# Nanobody substitutions against a CARDB domain-containing protein

The target is a CARDB domain-containing protein from an Archaeoglobales archaeon.

Target sequence: MQLVAEEIRLSNPSPEAGESIKVHVKIYNSGEALKNVWVFFYWVPELIFNNQQLKKYLNPEYEIHKEFFEEFNSNTQKTVTFDWTVKEGFKGLFVYAEIQGD

Starting nanobody, numbered sequentially like the target: QVQLQESGGGLVQSGGSLRLSCAASRNNYFILSMGWYRQAPGNQRELVASIFYTDRIKYVDSVKGRFTISRDIAENTVYLQMNSLNPEDTAVYYCKGSVLNGLEQRDYWGKGTQVTVSS

Backbone model:
């Protein structure tokens, strides 16, 4: 698996807590074709300087949205759009993917 | 970049034991899971065992009760204790690490270590 979020856009780039915004994410698959993949979106309340910090946010409290793809072909992109009510302390977003059944 | 180094393979008689080790290079990445896959000639690579950052473990049915996966979190190292080996376990064993860096998720593979079980 080799997925990357190439673009993340917020309808308001400086949102306040309690504000509802649209989030647009463009995901590129530079790896082999995937079947039955879940993509999850998380928010974080701190600046991330190393990726070990992400461990504590990979849980349901910080999950914003999830999207399922039956197929995600090699060298293709998919755009995901969702609404989110911004949480107090919001600093950033990260993405996580898993194959269904994992 | 994460590098995975396997060790502990070799030749063993049926009924014997081996312990495989896989060390991930020092890195700032979050390792979501580590595990073992094997490939015999003419077959596809198959999952043997995996351990997730939550300590959830998966085994293929054919090794349950014989193989045990474990890890040393501090050393970024995963182990596979293989007991009651039989000739059908003969394969190249590959270490896999799944890694998250916020905006990218990527699998890394070791070069493999040969396990040969003689009758």
């Amino acid at each position: 698996m080799q997925l990357v979020a190439e673009e993340i856009r917020l309808s308001n780039p400086s949102p306040e807590a309690g504000e509802s915004i649209k989030v647009h994410v463009k995901i590129y698959n530079s790896g082999e074709a995937l079947k039955n993949v879940w993509v999850f979106f998380y928010w974080v309340p701190e600046l991330i300087f190393n990726n070990q910090q992400l461990k504590k946010y990979l849980n349901p409290e910080y999950e914003i949205h999830k999207e399922f793809f039956e197929e995600f072909n090699s060298n293709t992109q998919k755009t995901v759009t969702f609404d989110w009510t911004v949480k107090e302390g919001f600093k950033g977003l990260f993405v996580y993917a898993e194959i269904q059944g994992d | 970049q994460v590098q995975l180094q396997e060790s502990g393979g070799g030749l063993v008689q049926s009924g014997g034991s081996l312990r495989l080790s896989c060390a991930a290079s020092r890195n700032n990445y979050f390792i979501l899971s580590m595990g073992w896959y094997r490939q015999a000639p003419g077959n596809q690579r198959e999952l043997v065992a995996s351990i997730f950052y939550t300590d959830r473990i998966k085994y293929v049915d054919s090794v349950k009760g014989r193989f045990t996966i474990s890890r040393d979190i501090a050393e970024n190292t995963v182990y596979l204790q293989m007991n009651s080996l039989n000739p059908e376990d003969t394969a190249v064993y590959y270490c896999k690490g799944s890694v998250l860096n916020g905006l990218e998720q990527r699998d890394y593979w070791g070069k493999g270590t040969q396990v040969t079980v003689s009758s």

Every effect described here is calculated at the interface of a predicted structure, and neither structures nor outcomes are measured.

## Tyr53Phe

What does Tyr53Phe do in the nanobody's CDR2?

Predicted affinity falls. Tyr53 lies against target Lys55 and Leu58 and hydrogen bonds to the Leu58 backbone. Phenylalanine keeps the bulky ring without the hydroxyl that may hold it in place, and the variant has no reliable modelled pose. The starting design remains the parent sequence.

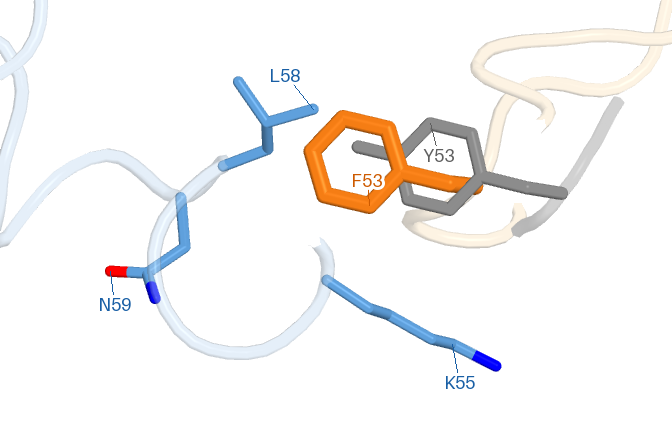
Tyr53Phe near target Lys55, Leu58 and Asn59, with the old side chain gray, the new one orange and target residues blue. Only one of the repeated predictions is pictured each time, with dashes for its possible hydrogen bonds; the text goes by what most predictions agree on, which may be fewer bonds.

## Glu104Asp

How does Glu104Asp in CDR3 fare?

It is expected to hurt badly and is dropped. Glu104 rests against Val4 on a target strand. Aspartate keeps the charge but is shorter, so it may offer the valine less nonpolar surface. With the variant's placement uncertain, that explanation is tentative.

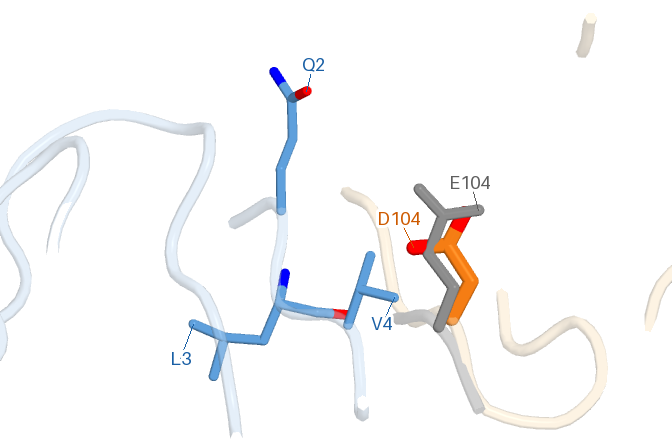
Glu104Asp beside target Gln2, Leu3 and Val4.

## Arg106Leu and Asp107Val

What happens when Arg106Leu and Asp107Val are combined in CDR3?

Predicted affinity drops sharply, so the parent sequence stands. Arg106 leans on target Gln2, while Asp107 touches target Met1 and hydrogen bonds to its backbone through both main chain and side chain. Valine cannot supply the side-chain bond, but there is no dependable pose and either substitution could be responsible.

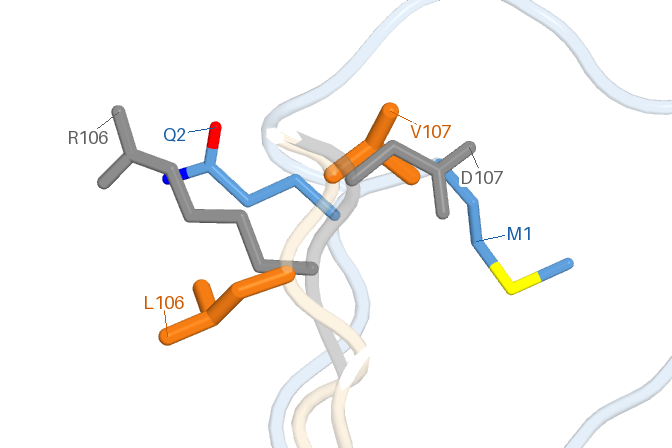
Arg106Leu and Asp107Val near target Met1 and Gln2, with the variant overlaid on the parent's pose.

## Asn101Leu and Leu103Gly

How does CDR3 respond to Asn101Leu with Leu103Gly?

The pair is expected to hurt greatly and is discarded. Asn101 only grazes target Asn51 and Leu54, whereas Leu103 sits against target Ala5 and pairs with its backbone. The variant cannot be placed with confidence. Glycine removes a packing side chain and adds flexibility, a plausible cost, although the leucine at 101 may also contribute.

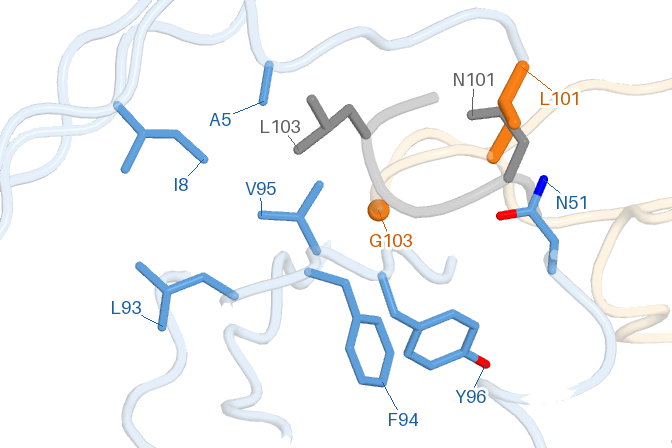
Asn101Leu and Leu103Gly overlaid on the parent's pose, near target Ala5, Ile8, Asn51 and Leu93 through Tyr96.

## Gly102Ala and Arg106Asp

What comes of Gly102Ala together with Arg106Asp?

A large loss of predicted affinity follows, and neither is kept. In the parent's CDR3, Gly102 forms a main-chain hydrogen bond with target Val95, and Arg106 contacts target Gln2. Alanine restricts backbone shape, while aspartate shortens the side chain and reverses its charge. Either could explain why no convincing pose emerges.

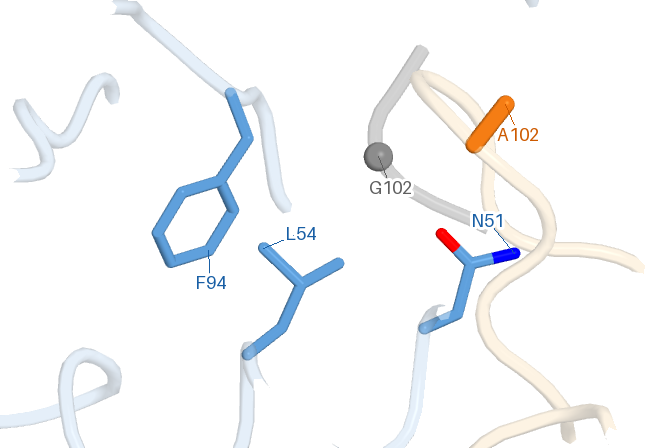
Gly102Ala near target Asn51, Leu54 and Phe94, overlaid on the parent's pose.

## Leu103Tyr

What is the effect of Leu103Tyr in CDR3?

Predicted affinity falls steeply, leaving the parent sequence unchanged. Leu103 meets target Ala5 through both side chain and backbone, in a hydrophobic neighbourhood. Tyrosine's polar tip may find no partner there, though the modelled complex is too uncertain to show this.

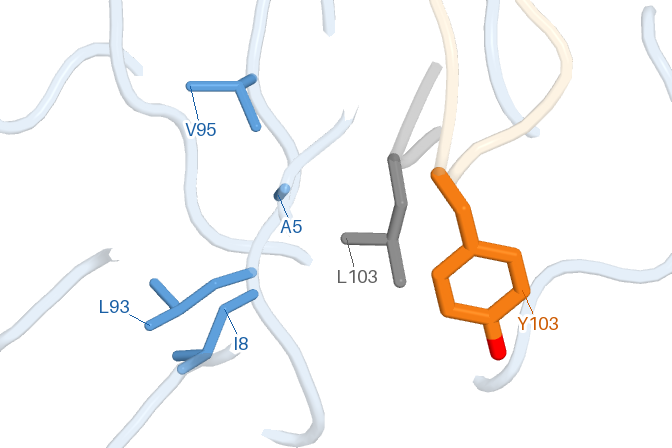
Leu103Tyr beside target Ala5, Ile8, Leu93 and Val95.

## Leu100Phe

How does Leu100Phe in CDR3 compare with the parent sequence?

It is expected to hurt considerably and is set aside. Leu100 nestles against target Leu54 and Phe94. Phenylalanine is also hydrophobic, yet the variant lacks a trustworthy pose, suggesting that a larger, rigid ring fits this spot poorly.

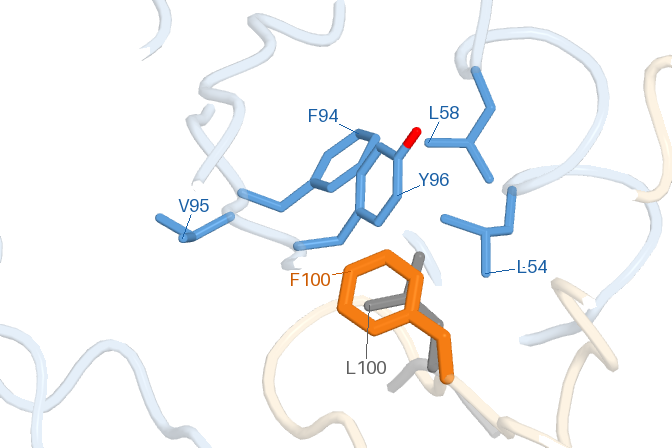
Leu100Phe near target Leu54, Leu58, Phe94, Val95 and Tyr96.

## Phe30Asn

What does Phe30Asn do in CDR1?

It lowers predicted affinity and is not retained. Phe30 lies along Gln52, Lys55 and Leu58, on and beside a target helix. The variant finds no reliable pose, probably because small, polar asparagine cannot replace that hydrophobic cover.

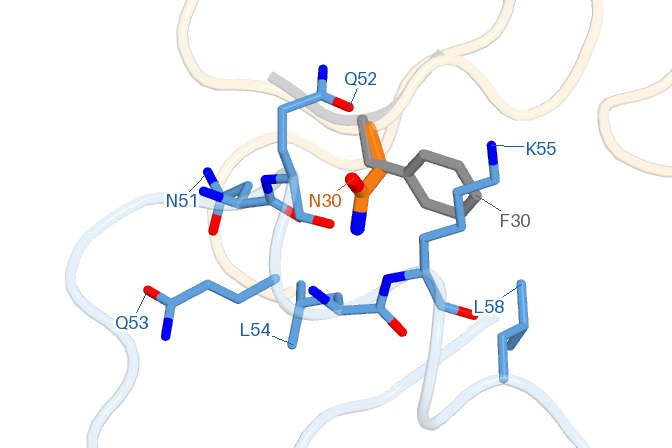
Phe30Asn overlaid on the parent's pose, beside target Asn51 through Lys55 and Leu58.

## Tyr29Trp and Phe52Trp

What follows from Tyr29Trp in CDR1 and Phe52Trp in CDR2?

Predicted affinity rises, and this variant becomes the parent sequence. The backbone of Tyr29 hydrogen bonds to target Gln52, whereas Trp29 only brushes target Asn51 and Gln52. Phe52 has no consistent contact, and Trp52 just reaches target Tyr96. Elsewhere, nanobody Phe30 gains contact with target Leu54, while nanobody Lys58 loses its salt bridge to target Asp102. These mixed changes do not clearly explain the gain, and neither tryptophan can be credited alone.

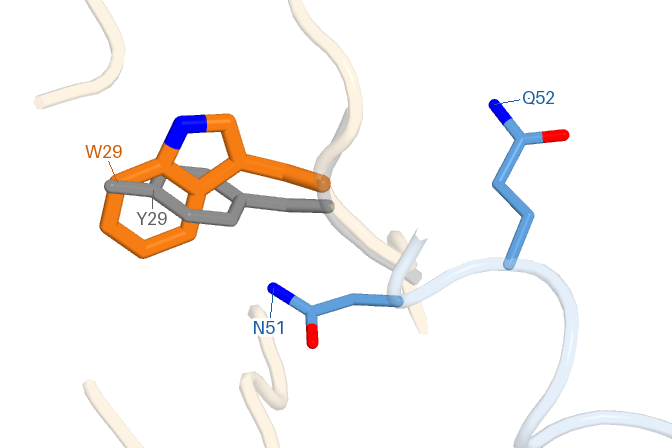
Tyr29Trp beside target Asn51 and Gln52.

## Tyr53Phe and Leu100Tyr

How do Tyr53Phe in CDR2 and Leu100Tyr in CDR3 fare together?

They are expected to hurt severely, so both are dropped and the tryptophans stay. Tyr53 gives up its hydrogen bond to the backbone of target Leu58, and a ring replaces the leucine against target Leu54 and Phe94. No dependable pose results. This agrees with the earlier single substitutions at both positions, without showing how the loss divides.

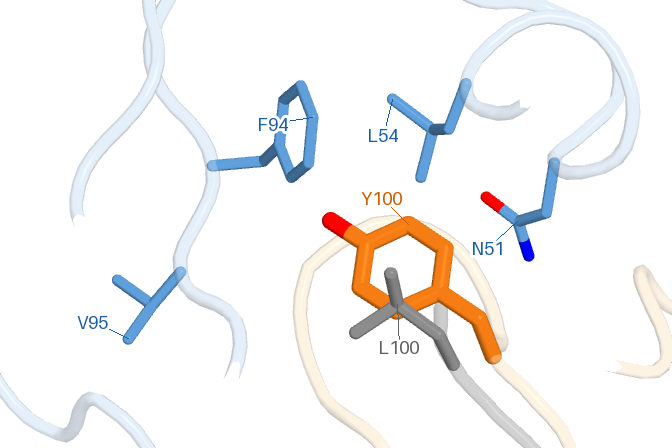
Leu100Tyr near target Asn51, Leu54, Phe94 and Val95, overlaid on the parent's pose.

## Tyr53Leu

What does Tyr53Leu do in CDR2?

Predicted affinity climbs sharply, making this the new parent sequence. Leucine forfeits tyrosine's hydrogen bond but keeps the contacts with target Lys55 and Leu58 and adds target Asn51 and Leu54. The pose shifts: nanobody Phe30 leaves target Lys55 and Leu58 for the loop at Ile48, Phe49 and Asn50, and nanobody Asn28 loses its backbone bond with target Asn51. Since phenylalanine also lacks the hydroxyl and lowers predicted affinity, the likely advantage is leucine's compact, branched shape, which may sit closer to the helix.

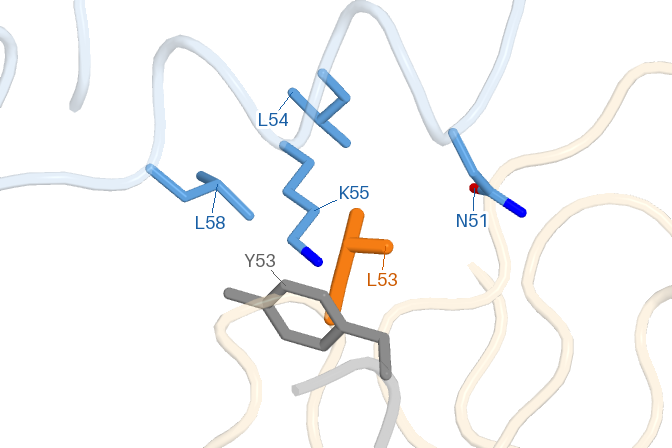
Tyr53Leu against target Asn51, Leu54, Lys55 and Leu58.

## Arg56Asn

What difference does Arg56Asn make in CDR2?

Predicted affinity is essentially unchanged, and the parent sequence keeps its arginine. Arg56 forms a salt bridge with target Glu98 and a hydrogen bond to the backbone of target Asp102. Asn56 makes no lasting contact, and nanobody Lys58 also loses its bond to the backbone of target Gly101. Such polar links may add little because water competes for the same groups.

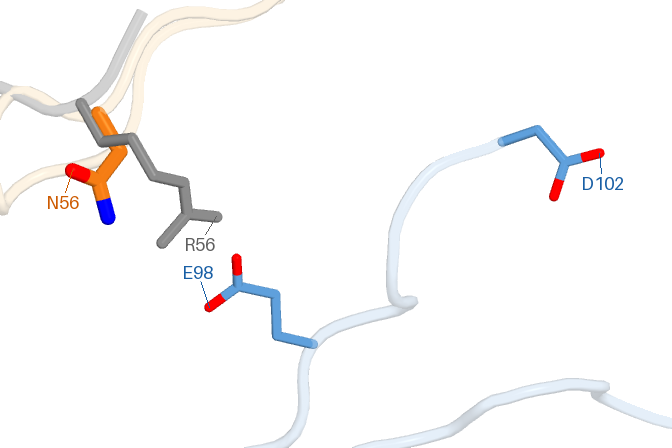
Arg56Asn near target Glu98 and Asp102.

## Phe30Ile

What happens with Phe30Ile in CDR1?

It is expected to help and is carried forward. Phe30 now touches target Ile48, Phe49, Asn50, Leu54 and Phe94. Isoleucine keeps only the loop contacts, from Ile48 to Asn50, while the backbone of nanobody framework residue Ile73 gains a hydrogen bond to target Asn51. A smaller side chain that, unlike asparagine, remains hydrophobic may let the nanobody settle more snugly.

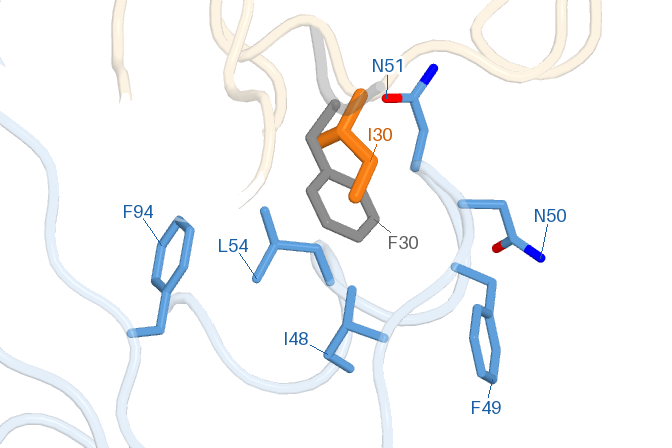
Phe30Ile near target Ile48 through Asn51, Leu54 and Phe94.

## Trp29Tyr and Asp107Leu

What results from Trp29Tyr in CDR1 with Asp107Leu in CDR3?

Predicted affinity falls a long way, and neither is adopted. Trp29 skims target Asn51, while Tyr29 has no steady partner. Leu107 abandons aspartate's hydrogen bonds and packing with target Met1 and lies against target Gln2 and Val4.

The nanobody shifts, bringing its Ser33 to target Met1 and its Tyr37 to target Glu32. Meanwhile, its Ile31 and Leu53 lose target Asn51, and its Trp52 loses target Tyr96. Losing the anchor at 107 is a plausible cause, but that substitution is not tested alone.

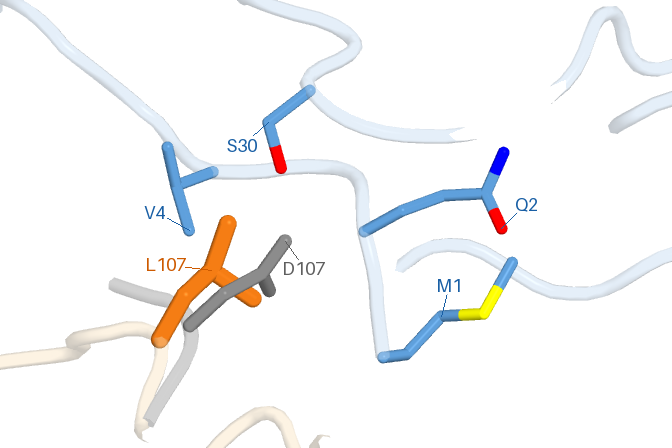
Asp107Leu near target Met1, Gln2, Val4 and Ser30, with the parent overlaid on the new pose.

## Ile30Ser and Leu53Glu

How does the design respond to Ile30Ser in CDR1 and Leu53Glu in CDR2?

A steep decline in predicted affinity rules the pair out. Ile30 covers the target loop from Ile48 to Asn50, and Leu53 meets target Asn51, Leu54, Lys55 and Leu58. Both hydrophobic side chains become polar and the pose becomes unreliable. Lost packing is the likely reason, though the separate effects are unknown.

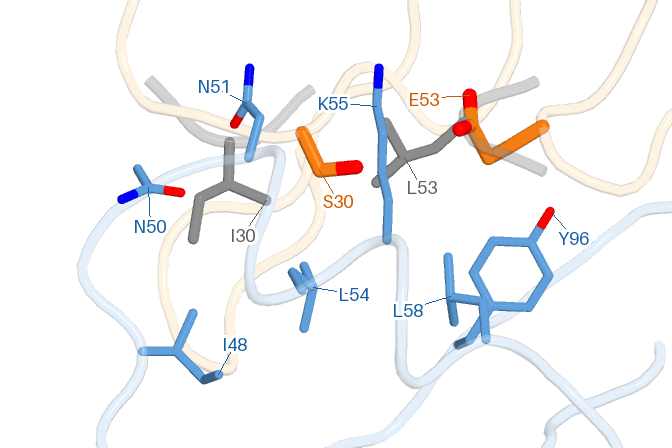
Ile30Ser and Leu53Glu near target Ile48, Asn50, Asn51, Leu54, Lys55, Leu58 and Tyr96.

## Asp55His

What does Asp55His do in CDR2?

It is expected to hurt heavily, so aspartate stays. Nanobody Asp55 forms a salt bridge with target Lys55. Histidine is bulkier and lacks the negative charge, which probably breaks that pairing, although the variant yields no firm pose to inspect.

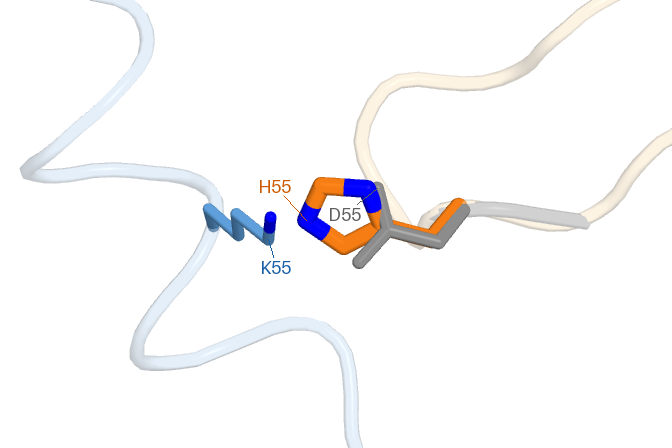
Asp55His beside target Lys55, overlaid on the parent's pose.

## Leu103Phe

How does Leu103Phe fare in CDR3?

Predicted affinity holds about level, and the parent sequence retains leucine. Phenylalanine preserves the backbone bond and packing with target Ala5 and also reaches target Ile8 and Val95, while nanobody Glu104 loses a hydrogen bond to target Gln2. These changes may cancel. A ring appears to fit, hinting that tyrosine's problem is its hydroxyl, although that variant has a different parent.

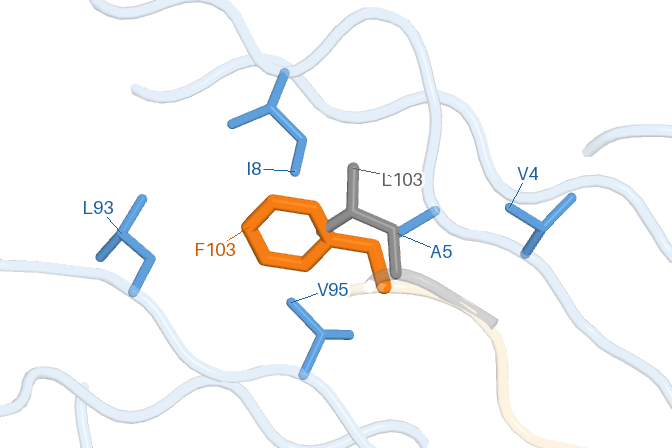
Leu103Phe beside target Val4, Ala5, Ile8, Leu93 and Val95.

## Asp55Glu and Gln105Ser

What comes of Asp55Glu in CDR2 with Gln105Ser in CDR3?

Predicted affinity plunges, and the pair is discarded. Glutamate keeps the charge that pairs with target Lys55 but lengthens its reach. Gln105 contacts target Met1, Tyr96 and Ala97, pairs with the Leu3 main chain and hydrogen bonds to the Ala97 backbone. Serine is probably too short to do all this, but the pose is uncertain and either substitution could matter.

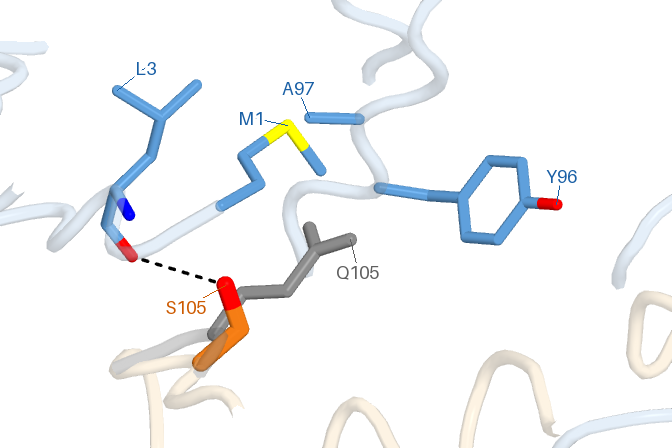
Gln105Ser near target Met1, Leu3, Tyr96 and Ala97.

## The resulting design

Which design comes out best?

It carries Tyr29Trp, Phe30Ile, Phe52Trp and Tyr53Leu, with a confidently modelled interface and much higher predicted affinity than the start.

Final sequence: QVQLQESGGGLVQSGGSLRLSCAASRNNWIILSMGWYRQAPGNQRELVASIWLTDRIKYVDSVKGRFTISRDIAENTVYLQMNSLNPEDTAVYYCKGSVLNGLEQRDYWGKGTQVTVSS

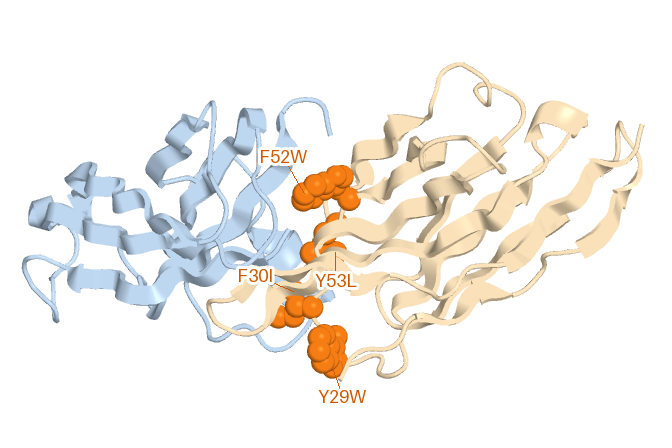
The whole final complex, with the target pale blue, the nanobody pale orange and side chains that differ from the start as orange spheres.

## What the target wants

What do the predictions favor in a binder?

They favor a CDR3 that pairs with the backbone of the target's first residues. Nanobody Leu103, Gln105 and Asp107 bond to target Ala5, Leu3 and Met1 respectively, while nanobody Glu104 and Arg106 lie against target Val4 and Gln2. Position 103 accepts leucine or phenylalanine, and position 100 suits leucine against target Phe94. The evidence for keeping Gly102 and residues 105 to 107 comes only from paired substitutions.

Along the target's stretch from Ile48 to Leu58, the predictions favor branched, aliphatic side chains, namely isoleucine at nanobody position 30 and leucine at 53, plus aspartate at 55 facing target Lys55. The tryptophans at 29 and 52 are supported as a pair, with Trp52 ending up against target Tyr96 and Glu98. The salt bridge from nanobody Arg56 appears dispensable.

The substitutions to avoid, on these predictions, are rings at 100, tyrosine at 103, aspartate at 104, phenylalanine at 53, histidine at 55 and small polar residues at 30.